The target is a transposase zinc-ribbon domain-containing protein from Flavobacteriales.

Target sequence: MIKSDFKSIEEVLKAYPNEQACIEHLEQIRWNGDIKSPFDSSSKVYRCKNNRYRCKNTGKYFNVKTNTIFDNTKLGLQKWFVALYIVDSKQHISSLQLSRDIGITQKSAWLMLQRIRKCFGIESNLSS

Starting nanobody, numbered sequentially along the chain: QVQLVESGGGLVQAGGSLRLSCAASGSSKLILRMGWYRQAPGKQRELVAAIMPKSPPNYADSVKGRFTLSRDNAKNTVYLQMNSLKPEDTAVYYCNVNSLITYWGQGTQVTVSS

Computed backbone of the complex, before any changes:
């Protein structure tokens, strides 16, 4: 089955209206109900508060963002989802324009673009 | 849009091997996750293996050690190498690709005879 892509930022925001919706999407695509520790995939995992988990064998805590481009980010996942949509849907975008589009500092937008481009191998896309 | 083309299924004897492939095409899409699900008759679809960027592949316990998920970056294709196949692995295998939207392949039949 082929679904249509989002056609606007507004459609992304309707599909992912808050942080919990974004977390649920990532948990669904990463684990589909079978949560695996990124530190030891054979370990038992304990569910903790605030969408956190603990790996029994290593004692380390994690969440759905651990070992992904979202790892240790202070930015909300909704802003990341909008940024991914913008970078994926088009033409080159500068850090200045991204910062205006999603309402973050230009420095944060620049760092976000660097992570997206490095992670997905988009080396010919220039940013300002 | 992302279009998925699956190949590599078929009939094989127990103990044999198959290699499934799934090519994602369309514009350069930022794909958060690529992987495979399977569904045997009368059973629910289950995750087989998946990979997200910067993470090691994630496998179902029932296939760990026998199946290997890999990616060919030049072709935007993922492969599922299935070794030591068992009759219990008989199912339709679906390529599954996730961005902010979920895409499914048409499915490819894998049949493992005793």
């Amino acid at each position: 089955m082929i679904k249509s892509d989002f056609k606007s930022i507004e459609e992304v925001l309707k599909a992912y209206p808050n942080e919990q919706a974004c977390i649920e999407h990532l948990e669904q695509i990463r684990w589909n109900g079978d949560i695996k520790s990124p530190f030891d995939s054979s370990s038992k995992v304990y569910r903790c508060k605030n969408n956190r988990y603990r790996c029994k064998n290593t004692g380390k805590y994690f969440n759905v963002k651990t070992n992904t481009i979202f790892d240790n980010t202070k930015l909300g996942l909704q802003k990341w989802f909008v940024a991914l949509y913008i970078v994926d849907s088009k033409q080159h975008i500068s850090s200045l324009q991204l910062s205006r589009d999603i309402g973050i500092t230009q420095k944060s937008a620049w760092l976000m673009l660097q992570r997206i481009r490095k992670c997905f191998g988009i080396e010919s896309n220039l940013s300002s | 849009q992302v279009q998925l083309v699956e190949s590599g299924g078929g009939l094989v004897q127990a103990g044999g091997s198959l290699r499934l492939s799934c090519a994602a095409s369309g514009s350069s899409k930022l794909i958060l996750r690529m992987g495979w699900y399977r569904q045997a008759p009368g059973k629910q679809r289950e995750l087989v293996a998946a990979i997200m960027p910067k993470s090691p592949p994630n496998y179902a316990d029932s296939v760990k050690g026998r199946f290997t998920l890999s990616r060919d970056n030049a072709k935007n294709t993922v492969y599922l190498q299935m070794n030591s196949l068992k009759p219990e692995d008989t199912a339709v295998y679906y390529c599954n690709v996730n961005s902010l939207i979920t895409y499914w392949g048409q499915g490819t039949q894998v049949t493992v005879s005793s």

All structures and binding effects described here are predicted by computation rather than measured experimentally.

## Mutant 1

The binder changes are Ser28→Val, Leu100→Phe and Tyr103→Ile. Ser28 grazes target Asp88, and Tyr103 hydrogen-bonds to target Asp5. Leu100, in CDR3, rests against the target's Phe6, Phe81 and Tyr85, and its backbone bonds to Tyr16.

The modelled interface deteriorates sharply, and the starting design remains the incumbent. No reliable binding arrangement emerges. Phenylalanine may be too bulky for this aromatic pocket, although the three changes cannot be separated.

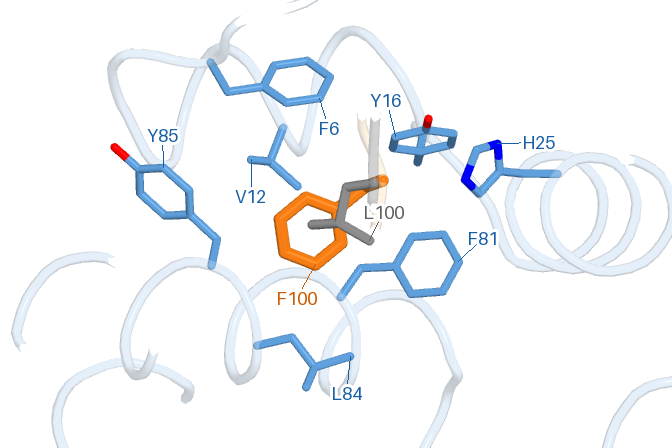
Leu100→Phe near target Phe6, Tyr16, Phe81 and Tyr85, with the old side chain gray, the new one orange and target residues blue. Throughout, dashed lines are the polar contacts of just the one model drawn; the description keeps to bonds found in a majority of the models.

## Mutant 2

This mutant combines Leu32→Asp, Thr102→His and Tyr103→Leu. Binder Leu32, in CDR1, contacts target Ile29, Thr102 brushes target His25, and Tyr103 bonds to target Asp5.

It underperforms severely in silico and is discarded. Its placement is uncertain, but the cost of burying a carboxylate against a hydrophobic residue is one plausible cause.

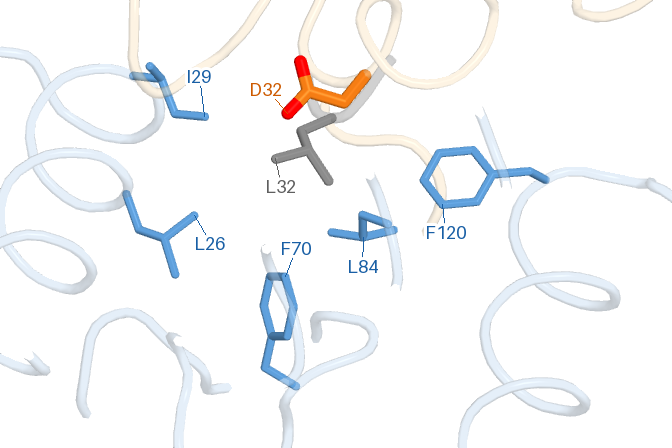
Leu32→Asp near target Leu26, Ile29 and Leu84, with the mutant overlaid on the earlier design's pose.

## Mutant 3

Ile31→Thr and Thr102→Pro alter binder residues that only skim the target, at Phe120 and His25 respectively.

The modelled interface deteriorates drastically, so neither change is kept. No dependable complex is predicted, which such marginal contacts do not explain. Proline, lacking a backbone NH, may distort the end of CDR3.

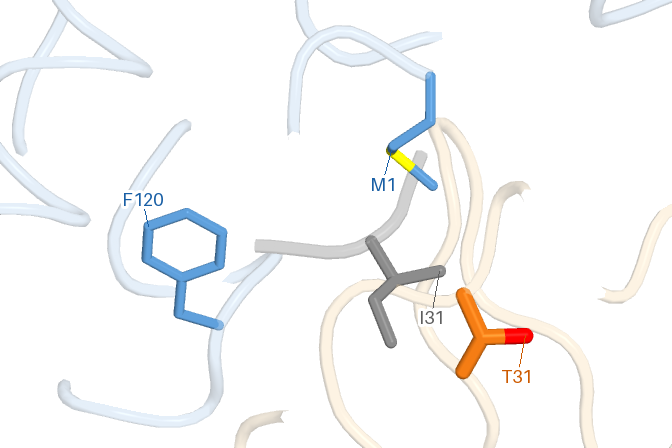
Ile31→Thr beside target Met1 and Phe120.

## Mutant 4

Thr102→Glu is tested alone, replacing a binder residue in faint contact with target His25.

The mutant underperforms in silico and is dropped. Glu102 finds no stable partner, although binder Lys54 gains target Ile69 and Leu100 gains packing against target Val12 and Tyr16. The contacts do not account for the decline; threonine may help support the local strand conformation.

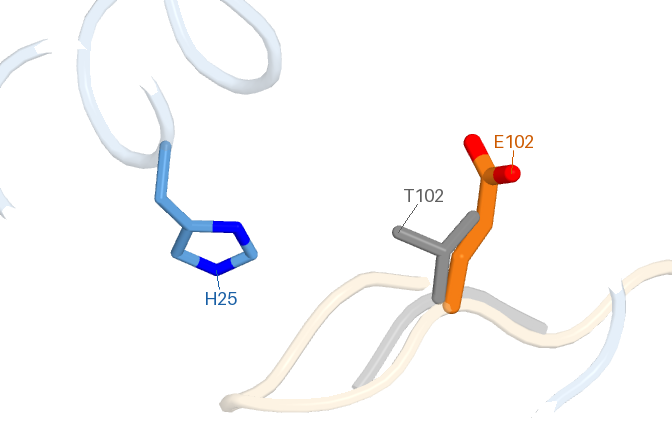
Thr102→Glu beside target His25.

## Mutant 5

The changes are Met52→Asp, Leu100→Asn and Thr102→Tyr. Binder Met52, in CDR2, lies against target Arg30 and Thr68, Leu100 occupies the aromatic pocket, and Thr102 borders target His25.

A steep deterioration of the modelled interface leaves the incumbent in place. The binder cannot be positioned reliably, perhaps because two hydrophobic contact residues become polar at once.

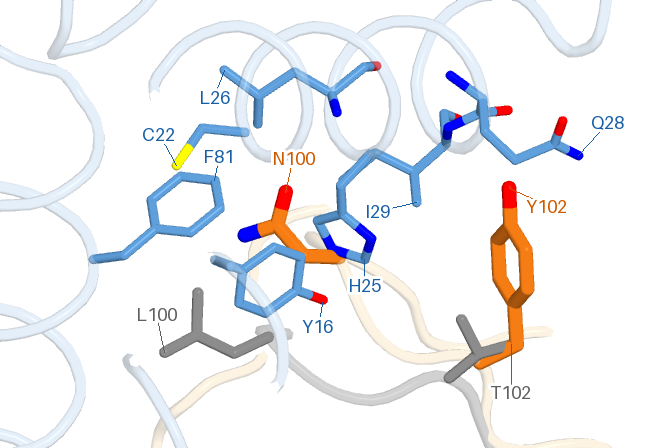
Leu100→Asn and Thr102→Tyr near target Tyr16, His25 and Phe81, with the mutant overlaid on the earlier design's pose.

## Mutant 6

Ser28→Val, Leu30→Thr and Met52→Leu are introduced together. Ser28 grazes target Asp88, and Met52 contacts target Arg30 and Thr68. Binder Leu30 nestles among the target's Leu84, Val87, Asp88, Phe120 and Ile122, with a backbone bond to Asp88.

In silico, the mutant is on a par with the incumbent, which stays. Val28 remains peripheral, and Leu52 loses target Thr68. Thr30 gives up target Ile122 but adds a hydrogen bond to Asp88, while binder Lys29 picks up Ile122 and bonds to the target backbone at Val87 and Lys90. Gains and losses probably cancel.

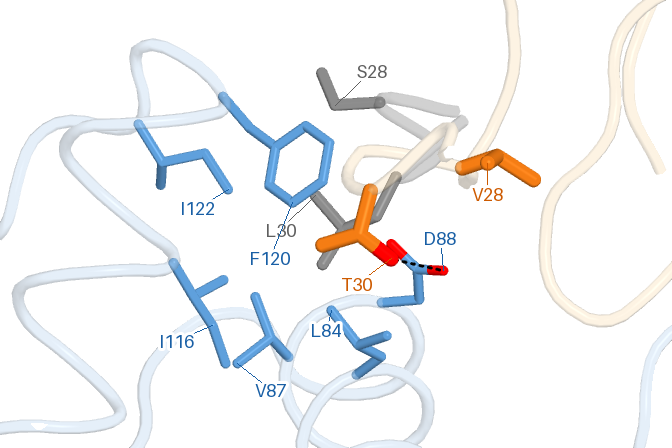
Leu30→Thr and Ser28→Val near target Leu84, Val87, Asp88 and Phe120.

## Mutant 7

Ser55→Tyr and Ser99→Tyr enlarge two binder serines. Ser55 hydrogen-bonds to the backbone of target Asn67, and the backbone of Ser99 bonds to target His25.

The mutant underperforms by a wide margin in silico and is set aside. It has no trustworthy docked arrangement, possibly because one or both sites lack room for a ring.

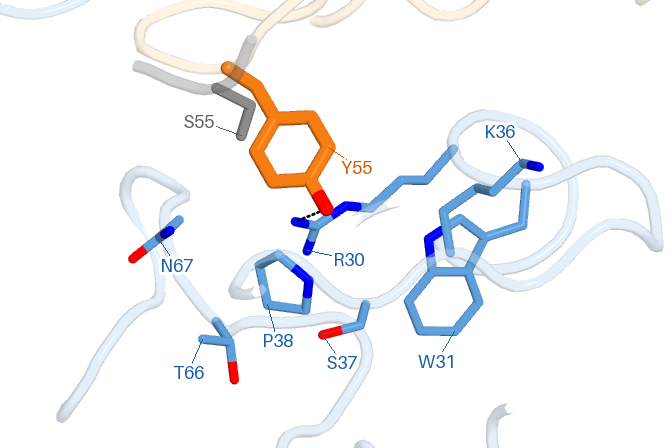
Ser55→Tyr near target Arg30, Trp31 and Asn67.

## Mutant 8

Met52→Asn replaces the binder residue lying on target Arg30 and Thr68, and Tyr103→Lys replaces one bonded to target Asp5.

The modelled interface deteriorates greatly, and the incumbent stands. No clear binding mode is found. Together with mutant 5, this suggests that short polar residues suit position 52 poorly, though neither mutant isolates that effect.

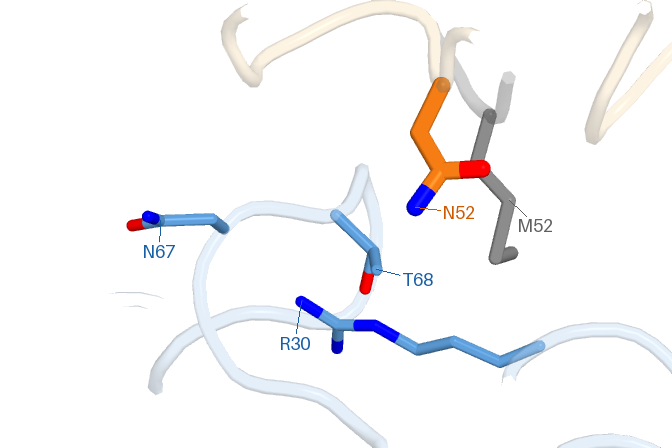
Met52→Asn near target Arg30, Asn67 and Thr68.

## Mutant 9

Lys29→Arg and Ile31→Tyr change CDR1 residues that lightly touch target Asp88 and Phe120, respectively.

The modelled interface is essentially unchanged in quality, and the pair is not adopted. Arg29 bonds to the backbone of target Val87 and, through its own backbone, to Asp88. Tyr31 stays marginal, and framework Tyr37 loses its bond to target Asn32. These polar exchanges apparently bring little net benefit.

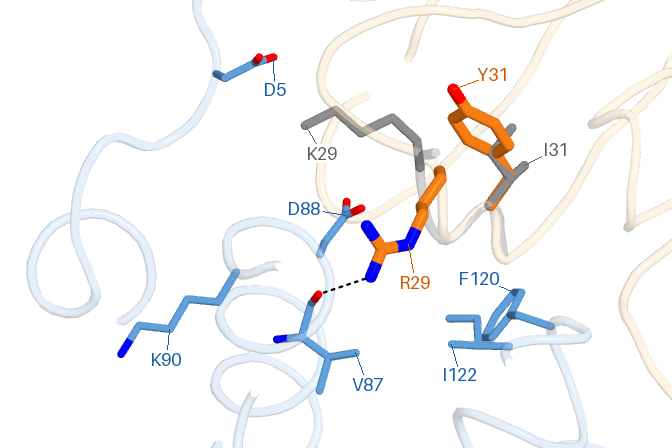
Lys29→Arg and Ile31→Tyr near target Val87, Asp88 and Phe120.

## Mutant 10

CDR2 receives Pro53→Ala, Ser55→Ala and Asn58→Tyr. On the target, Pro53 contacts Cys119 and Phe120, Ser55 bonds to the Asn67 backbone, and Asn58 leans on Lys36.

The mutant roughly matches the incumbent in silico and does not replace it. Ala55 contacts target Asn67 and bonds to it backbone to backbone, while Tyr58 keeps target Lys36 and adds a bond to Asp34. Ala53 loses target Cys119, which may offset these gains.

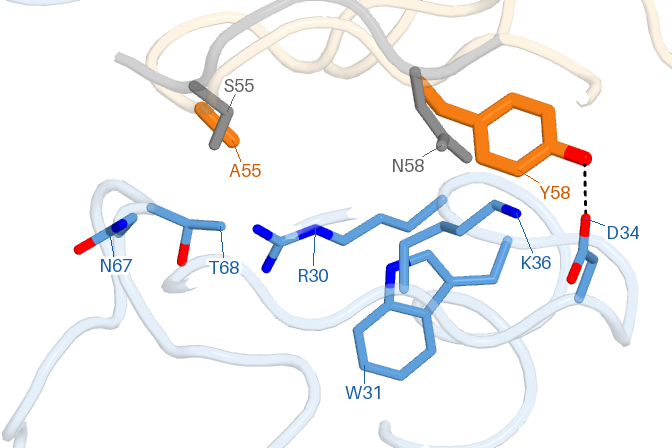
Asn58→Tyr and Ser55→Ala near target Asp34, Lys36 and Asn67.

## Mutant 11

The binder changes are Ser28→Thr, Met52→Phe and Asn98→Ala. Ser28 skims target Asp88, Met52 covers target Arg30 and Thr68, and Asn98 touches target Ile29.

The modelled interface improves, and this mutant becomes the incumbent. Phe52 keeps methionine's partners and adds target Ile29, which Ala98 also contacts, while Thr28 stays peripheral. Binder Ser55 gains a bond to target Arg30, and Leu100 reaches target Val12. More complete nonpolar coverage of Ile29 is a plausible reason, but no single change can be credited.

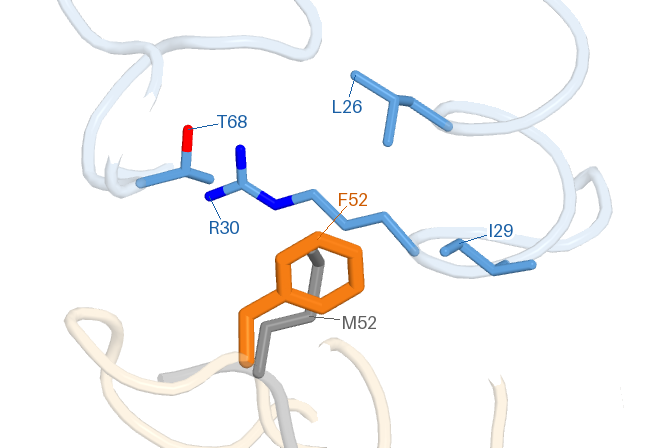
Met52→Phe near target Leu26, Ile29, Arg30 and Thr68.

## Mutant 12

Arg33→Thr shortens a CDR1 residue that rests on target Ile29 and hydrogen-bonds to its backbone.

The mutant outperforms the incumbent in silico and succeeds it. Thr33 retains the packing without the bond. Framework Lys64 gains a bond to the backbone of target Ser41, while binder Leu30 loses target Leu84 and Tyr37 loses a bond to target Asn32. These contacts do not explain the improvement; removing a bulky positive charge near target Arg30 might.

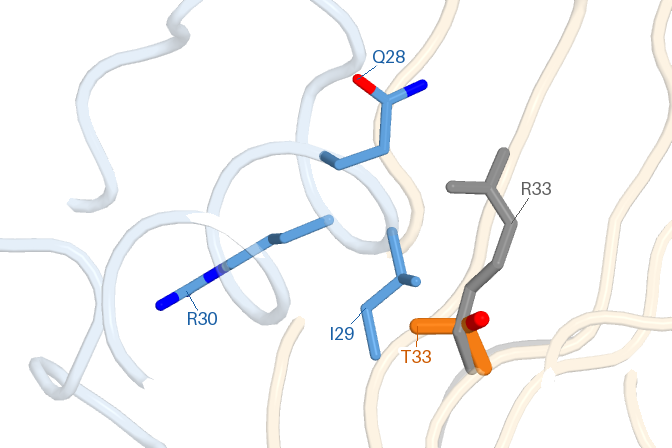
Arg33→Thr near target Gln28, Ile29 and Arg30.

## Mutant 13

Thr28→Tyr, Ile31→Val and Ala98→Tyr come next. Binder Thr28 grazes target Asp5 and Asp88, Ile31 grazes target Phe120, and Ala98 sits against target Ile29.

The modelled interface deteriorates markedly, so mutant 12 is retained. Tyr98 contacts target Ile29 and bonds to His25, Val31 forms a backbone bond with target Phe120, and Tyr28 has no lasting partner. However, the binder shifts, breaking the bonds from its Gln1 and Ser27 to target Asp5 and from its Lys29 to target Asp88. The bulk of Tyr98 may push it out of position.

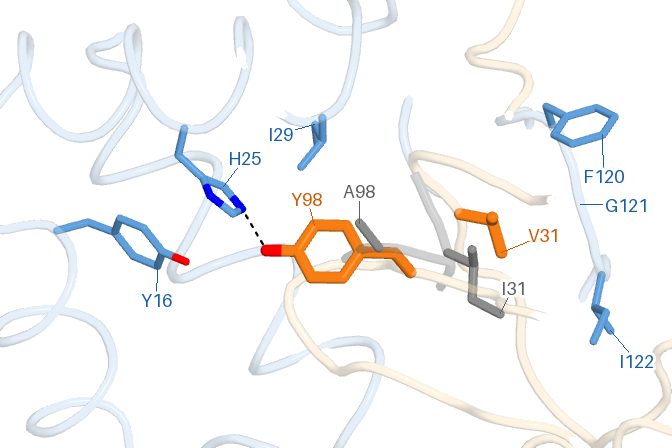
Ala98→Tyr and Ile31→Val near target His25, Ile29 and Phe120.

## Mutant 14

This mutant pairs Pro53→Leu with Ile101→Leu. Binder Pro53 contacts target Cys119 and Phe120, and Ile101 contacts target Lys3, Asp5 and Phe6.

It outperforms mutant 12 in silico and is carried forward. Leu53 adds target Thr68 and Phe70, whereas Leu101 keeps only target Phe6. Binder Thr33 and Tyr59 gain bonds to target Ile29 and Lys36, while Ser55 and Tyr103 lose theirs to target Asn67 and Asp5. Better filling of the hydrophobic patch by Leu53 is a likely contributor, though it is not tested alone.

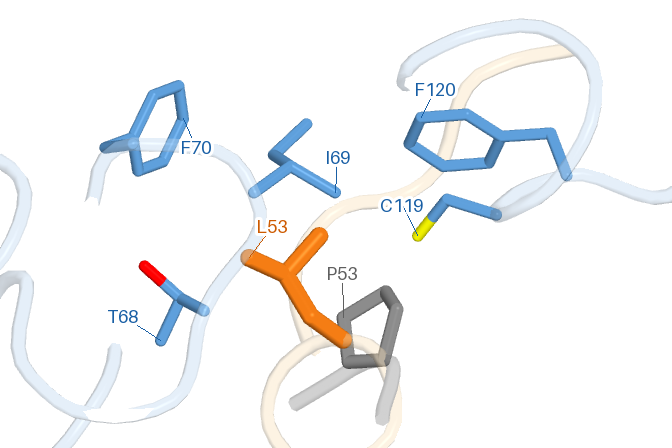
Pro53→Leu near target Thr68, Phe70, Cys119 and Phe120.

## Mutant 15

Phe52→Trp enlarges a binder ring that now touches target Leu26, Ile29, Arg30 and Thr68.

The mutant underperforms in silico and is not kept. Trp52 loses target Leu26, and the bonds from binder Leu30 to target Asp88 and Thr33 to target Ile29 disappear, although Tyr103 regains target Asp5. The indole is probably too large to seat as well as phenylalanine.

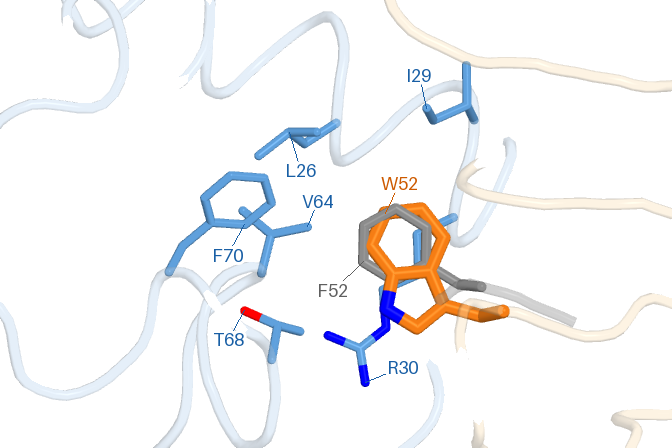
Phe52→Trp near target Leu26, Ile29, Arg30 and Thr68.

## Final design

Mutant 14 is the best overall and far outperforms the starting nanobody in silico, with a confidently modelled interface. It carries Ser28→Thr, Arg33→Thr, Met52→Phe, Pro53→Leu, Asn98→Ala and Ile101→Leu.

Final sequence: QVQLVESGGGLVQAGGSLRLSCAASGSTKLILTMGWYRQAPGKQRELVAAIFLKSPPNYADSVKGRFTLSRDNAKNTVYLQMNSLKPEDTAVYYCNVASLLTYWGQGTQVTVSS

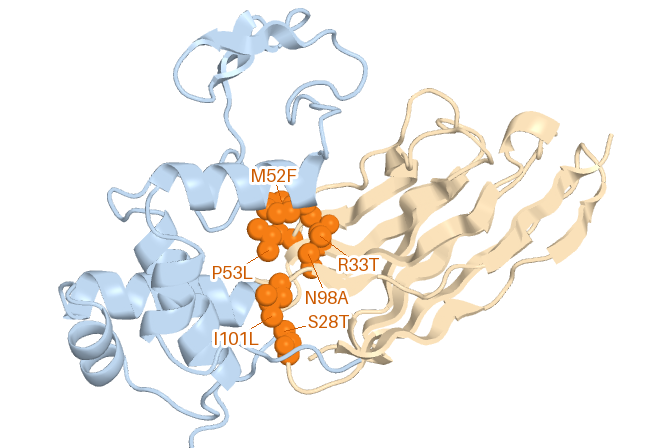
The final complex, with the target pale blue, the binder pale orange and the changed side chains as orange spheres.

## What the predictions favor

The predictions favor well-fitted hydrophobic side chains on the target's nonpolar patches. Binder Leu100 occupies the pocket of target Phe6, Val12, Phe81 and Tyr85, and Leu53 covers target Thr68, Phe70, Cys119 and Phe120. Binder Leu30 lies against target Leu84, Val87 and Phe120, where threonine also appears tolerable. Around target Ile29, the preferred binder residues are phenylalanine at 52, leucine at 32, and compact side chains at 33 and 98. Hydrogen bonds to target Asp5, Tyr16, His25 and Asp88, and a salt bridge from binder Asp61 to target Lys36, complete the interface.

The predictions disfavor tryptophan at binder position 52 and glutamate at 102, where no tested replacement of threonine appears in a mutant that matches the incumbent. Less certainly, because the evidence comes from combined changes, they argue against polar residues at 32, 52 and 100, aromatic rings at 55, 98, 99 and 100, and replacing Tyr103. Additional peripheral hydrogen bonds do not by themselves ensure better predicted binding.